# Minibinder variants against ribosomal protein eL38

The target is large ribosomal subunit protein eL38 from Drosophila melanogaster.

Target sequence: MPREIKEVKDFLNKARRSDARAVKIKKNPTNTKFKIRCSRFLYTLVVQDKEKADKIKQSLPPGLQVKEVK

Starting binder sequence: SLRFFYRQALRRSRDAERSGELDDYIIAIWVLLNGLEAVAAASRRLAGSASRAMREIEAFPWDPEVSRDEARNFMREMLRTFVRLYHLHMQ

Here is the predicted structure of the unmutated complex.
Amino acid sequence: MPREIKEVKDFLNKARRSDARAVKIKKNPTNTKFKIRCSRFLYTLVVQDKEKADKIKQSLPPGLQVKEVK
Amino acid sequence: SLRFFYRQALRRSRDAERSGELDDYIIAIWVLLNGLEAVAAASRRLAGSASRAMREIEAFPWDPEVSRDEARNFMREMLRTFVRLYHLHMQ
């Protein structure tokens, strides 16, 4: 069941969970979507600012698989 | 790599100081967390100190709300710790 996360801190916390498997990053014309697959849920963060999205991408834990999709 | 996270930590901290935005402080702190984890993995000697700092980040009272001033002060503290550990490791 998808769940929207509205705060960056909550998203980054989810990304460090032991059950976080991968992050998919989709860059749309008007936003960037980060989707984290955990055991039970798919968590989504929507970021409007492209520079902020790039900073968030760089703050992801290094052991997490990151895939950019179209 | 530890050097990548060091450079990113300096950059993200500078960005946050310039913007004053809460999310930028938070992003910088998470980059610092990644850097501390890298120190812990790279140095048995410094792993204890790095892990302690990581636990401080995990224990920080982020909820229900953190002020910009609180986040800024915490970012500065964690930056000082990470920079010190980084330079000790590089000796």

Every structure and outcome here is a computed prediction, and nothing is measured.

## Contacts around the target's R16, Q58 and K52

Do N34R and E37Q together make the starting binder's association with the target less stable? Yes, it is predicted to become far less stable. On binder helix 2, N34 hydrogen-bonds to the target's R16 and to the backbone of its S59 and L60, while E37 forms a salt bridge with the same arginine. The candidate cannot be placed reliably on the target. Removing a negative charge and adding a bulky positive one beside an arginine is a plausible cause, though neither replacement can be blamed alone. The starting design remains the template, the best design so far and the basis of the next candidate.

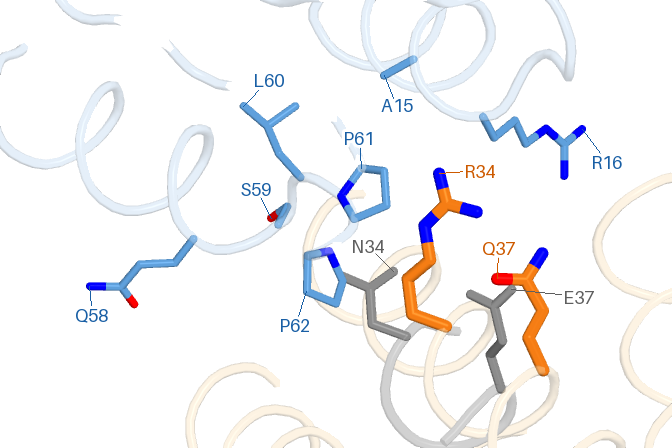
N34R and E37Q near target R16, S59, L60 and P62, with old side chains in gray, new ones in orange and target residues in blue. The close-ups each come from a single predicted structure, whose polar contacts are dashed; some don't hold up in repeat predictions, and the text doesn't count them.

Might the R12P candidate be expected to bind more poorly? Yes, poorer binding is expected. In binder helix 1, R12 lies against target K55 and hydrogen-bonds to target Q58, whereas proline only grazes Q58. New contacts form elsewhere, but others vanish, including that of binder F5 with target P62. Proline lacks arginine's reach and may also distort the helix. The template keeps R12.

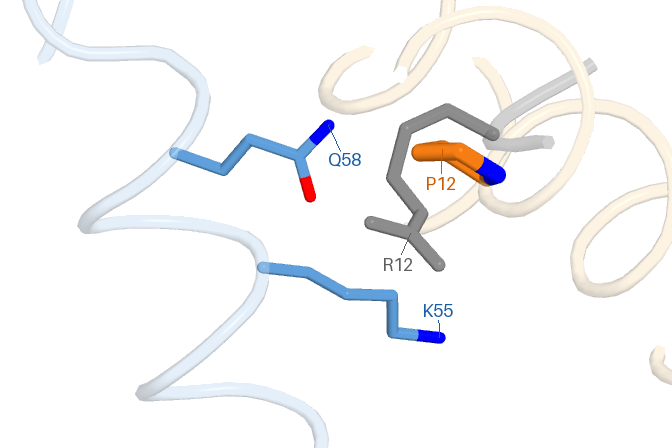
R12P beside target K55 and Q58.

Is D23I bad news for binding? Yes, the prediction is very bad news. In binder helix 2, D23 rests against the target's V8 and K52 and forms a salt bridge with the lysine. With isoleucine, no dependable bound arrangement emerges. An uncharged, branched side chain may suit this spot poorly, but there are no new contacts to show whether charge or shape matters more. D23 stays.

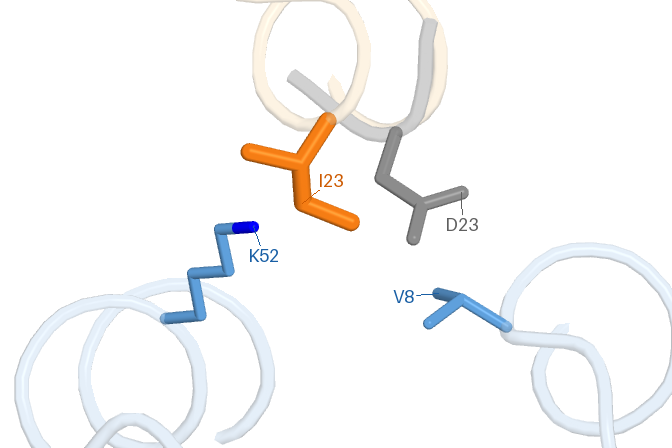
D23I beside target V8 and K52.

## Along the target helix from K9 to R16

Would W30F with P61V be a gain or a loss for binding? A large predicted gain. In binder helix 2, W30 touches the target's L12 and N13 and hydrogen-bonds to the L12 backbone. The smaller F30 ring gives up that bond but lies against target R16 as well as both earlier partners.

In binder helix 3, P61 has no lasting target contact, whereas V61 uses its backbone to hydrogen-bond to target K9 and N13. Removing proline frees a backbone NH and loosens the local geometry, which may allow this approach. Nearby, binder D63 trades its salt bridge with target K9 for a backbone hydrogen bond and no longer sits near the like charge of target D10. The credit cannot be divided between the replacements, and both enter the template.

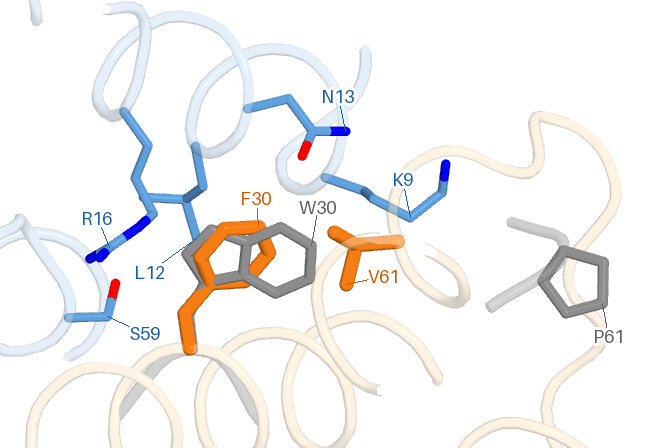
W30F and P61V with target K9, L12, N13 and R16.

Where does the W62D candidate land relative to the template? Slightly above it in predicted binding. At this position in binder helix 3, both tryptophan and aspartate only brush target N13, so the contacts do not explain the difference. A small acid might be more comfortable than a large ring near this positively charged stretch of the target. D62 is carried forward.

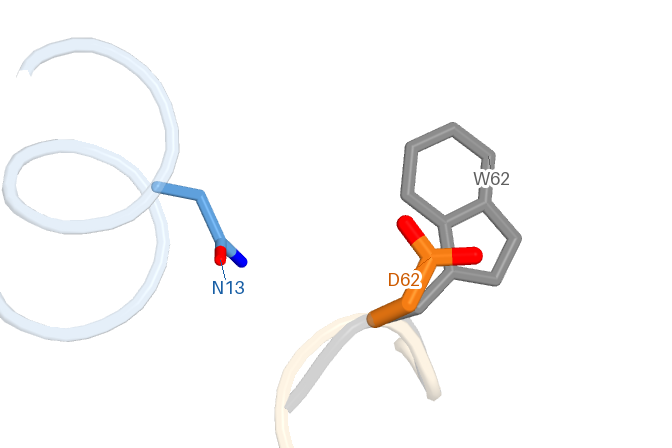
W62D near target N13.

## Around the target's K55, R16 and K9

Does D15S make the association less stable? No, modelled stability is about the same. In the template, D15 of binder helix 1 leans on target K55, which the shorter serine hardly reaches. Binder R12 also loses its packing against that lysine, while binder Q8 gains a hydrogen bond to target Q58. These shifts are probably minor or cancel out, and the template keeps D15.

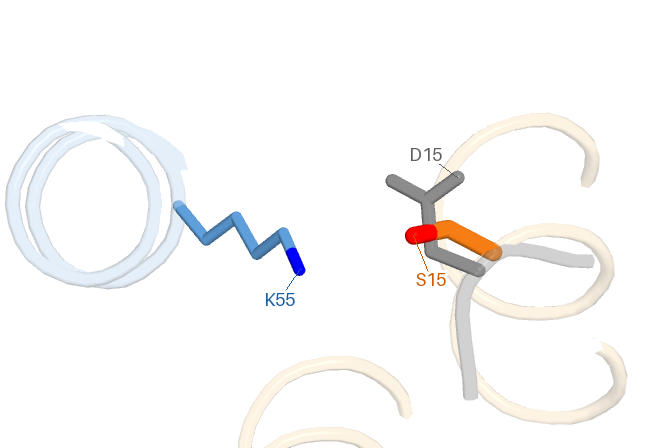
D15S beside target K55.

Might the candidate carrying F30N and F74E be expected to bind more poorly? No, binding should be similar. Binder N30 still touches target L12 and hydrogen-bonds to target R16 through both side chain and backbone, perhaps making up for the ring's broader packing. Position 74, in binder helix 4, makes no sustained target contact with either residue. Position 30 thus seems to tolerate a polar side chain, at least in this pairing. Neither replacement is kept.

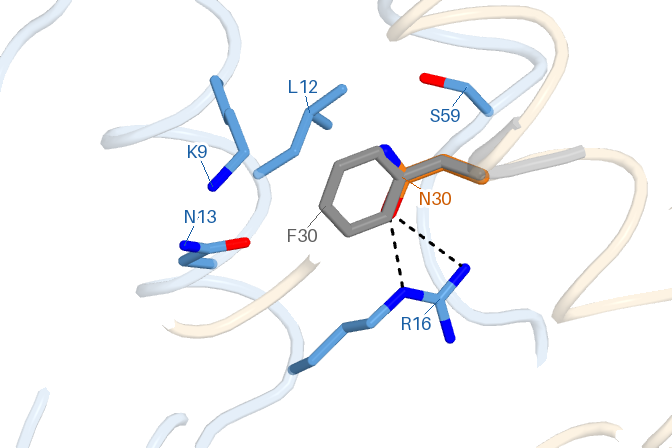
F30N among target L12, N13 and R16.

Is V66E bad news for the binder's hold on the target? Yes, that hold is predicted to weaken. The binder's loop residue V66 sits against target K9, and glutamate keeps this contact while adding a salt bridge. However, binder V61 loses both its backbone hydrogen bond to K9 and its packing there. The acid may draw the lysine out of a better arrangement, so that the new salt bridge costs more than it brings. V66 stays.

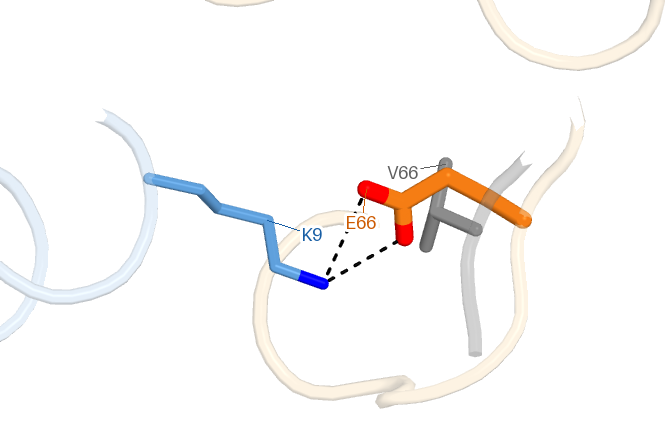
V66E beside target K9.

## Binder helix 1 and the target's Q58 and P62

Would F4T be a gain or a loss for binding? Neither, by the prediction. At this position in binder helix 1, neither phenylalanine nor threonine keeps in touch with the target, which probably explains why exchanging a large ring for a small polar group matters so little. The template is unchanged.

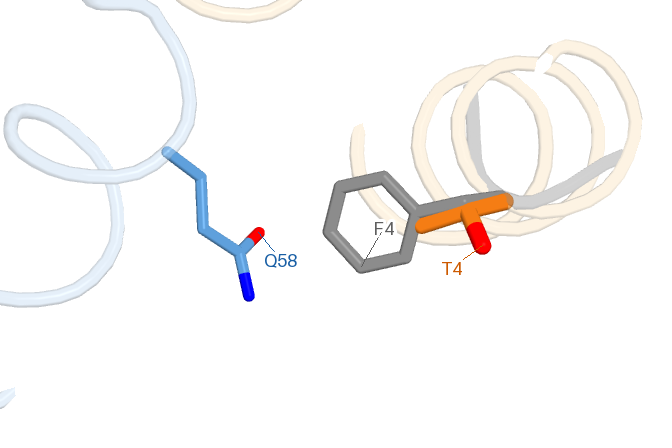
F4T with target Q58 nearby.

Where does the A9V candidate land relative to the template? On par in computed binding. This helix 1 position has no regular target partner before or after. Binder Q8, next door, gains a hydrogen bond to target Q58 without evident benefit. The extra bulk appears tolerated, but A9 is retained.

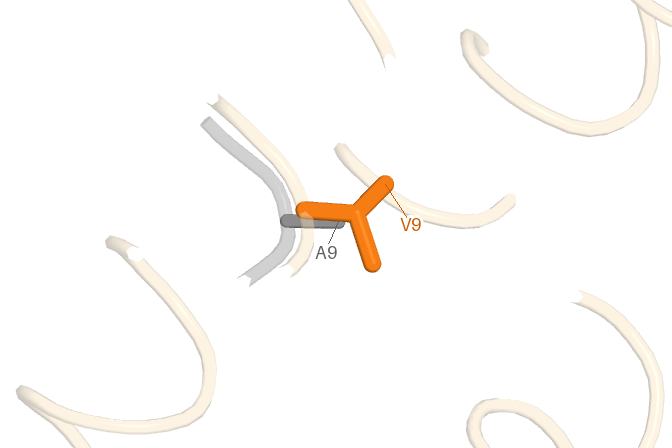
A9V, with no target residue close enough to be drawn.

Do F5Y and D63R together make the association less stable? No, predicted stability is about the same. Tyrosine at binder position 5 rests on target P62 as phenylalanine does, and either aromatic face is a natural partner for a proline ring. At binder loop position 63, the hydrogen bond to target K9 comes from the backbone and survives the charge reversal. The pair is not adopted.

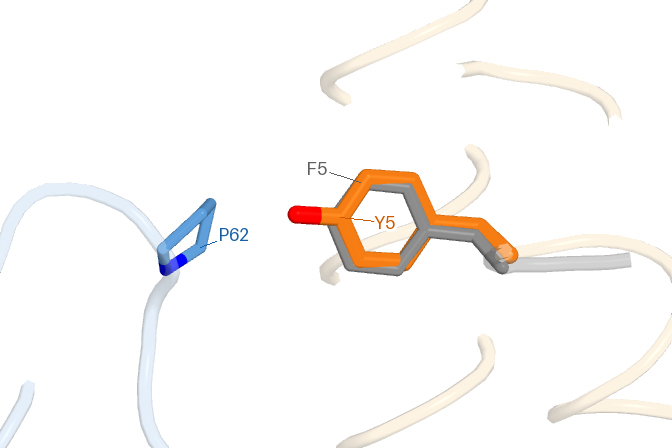
F5Y against target P62.

## Binder helix 2 and the target's K52 to P62

Might the D23W candidate be expected to bind more poorly? No, similar binding is expected. Tryptophan gives up the salt bridge with target K52 and the contact with target V8, and lies along the target's K52 and K55. Elsewhere, binder D15 gains a salt bridge with that K55, and binder Q8 a hydrogen bond to target Q58. A broad ring against the lysines' carbon chains may compensate in a way isoleucine cannot, so lost charge alone does not explain D23I. The template keeps D23.

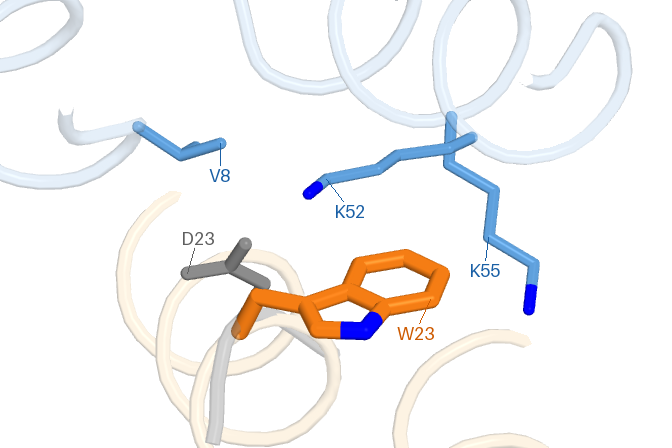
D23W with target V8, K52 and K55.

Is N34A bad news for binding? Yes, the modelled binding is weaker. Binder N34 links target R16 with the backbone of target S59 and L60, and also fits against target P62. Alanine makes none of these hydrogen bonds and only skims R16 and P62. Together with the earlier candidate containing N34R, this suggests that the site favors a compact polar side chain. N34 stays.

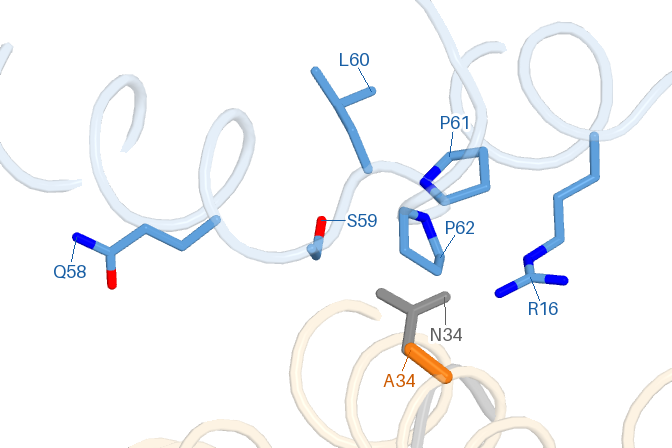
N34A among target R16, S59, L60 and P62.

## The binder loop beside the target's K9

Would V66I be a gain or a loss for binding? Neither one is predicted. Isoleucine sits against target K9 as valine does, and binder V61 keeps the K9 contacts that it loses with V66E. A branched nonpolar side chain of either size seems suitable. The template retains V66.

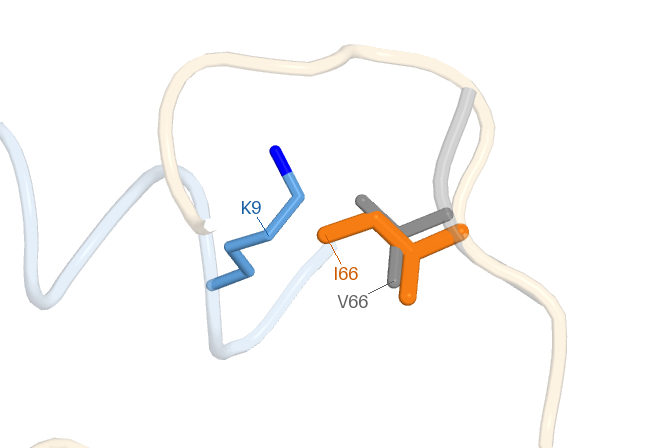
V66I beside target K9.

Where does D63R alone land relative to the template? Slightly above it in predicted binding. The backbone hydrogen bond to target K9 persists, and the arginine side chain finds no target partner. Binder V61 gains packing against target N13, and binder D15 loses its packing against target K55. The same shifts occur without benefit when F5Y accompanies D63R, so the contacts do not account for this small edge. R63 joins the template.

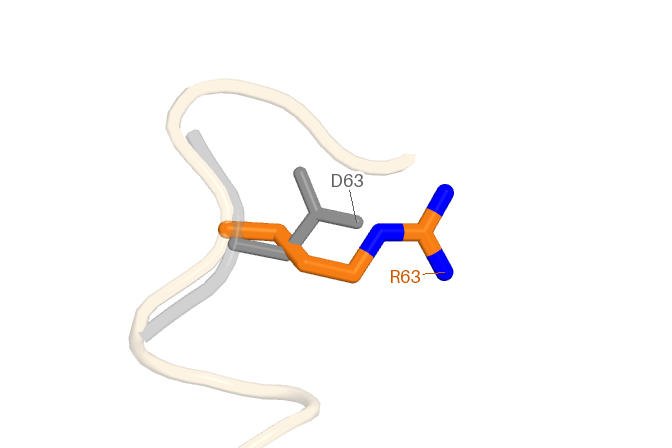
D63R, shown without any target residues.

## What eL38 wants from a binder

The best design overall carries W30F, P61V, W62D and D63R. It is predicted to bind far better than the start, and its interface is modelled with confidence.

Final binder sequence: SLRFFYRQALRRSRDAERSGELDDYIIAIFVLLNGLEAVAAASRRLAGSASRAMREIEAFVDRPEVSRDEARNFMREMLRTFVRLYHLHMQ

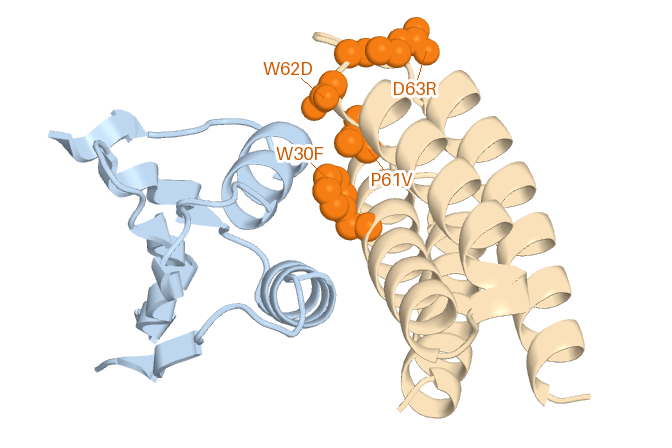
The whole final complex, with the target in pale blue, the binder in pale orange and the side chains that differ from the start as orange spheres.

The predictions favor an interface carried by binder helix 2, with a compact hydrogen-bonding residue, N34, between target R16 and the target backbone at S59 and L60. The binder's acids E37, D23 and D24 pair with the target's R16, K52 and K55 respectively, although tryptophan also serves at position 23. Nonpolar I26, I27, V31 and L33 complete this binder face, but no candidate varies them. On binder helix 1, an aromatic ring at position 5 covers target P62, and R12 reaches target Q58.

The largest predicted gain comes from binder F30 and V61 together, a ring against target L12, N13 and R16 and a backbone that bonds to target K9 and N13. Asparagine also appears acceptable at binder position 30, valine or isoleucine suits position 66, and D62 and R63 each add a little.

In the binder, the predictions disfavor proline at 12, isoleucine at 23, alanine at 34, the N34R and E37Q pair, and glutamate at 66, where a new salt bridge comes with the loss of existing contacts.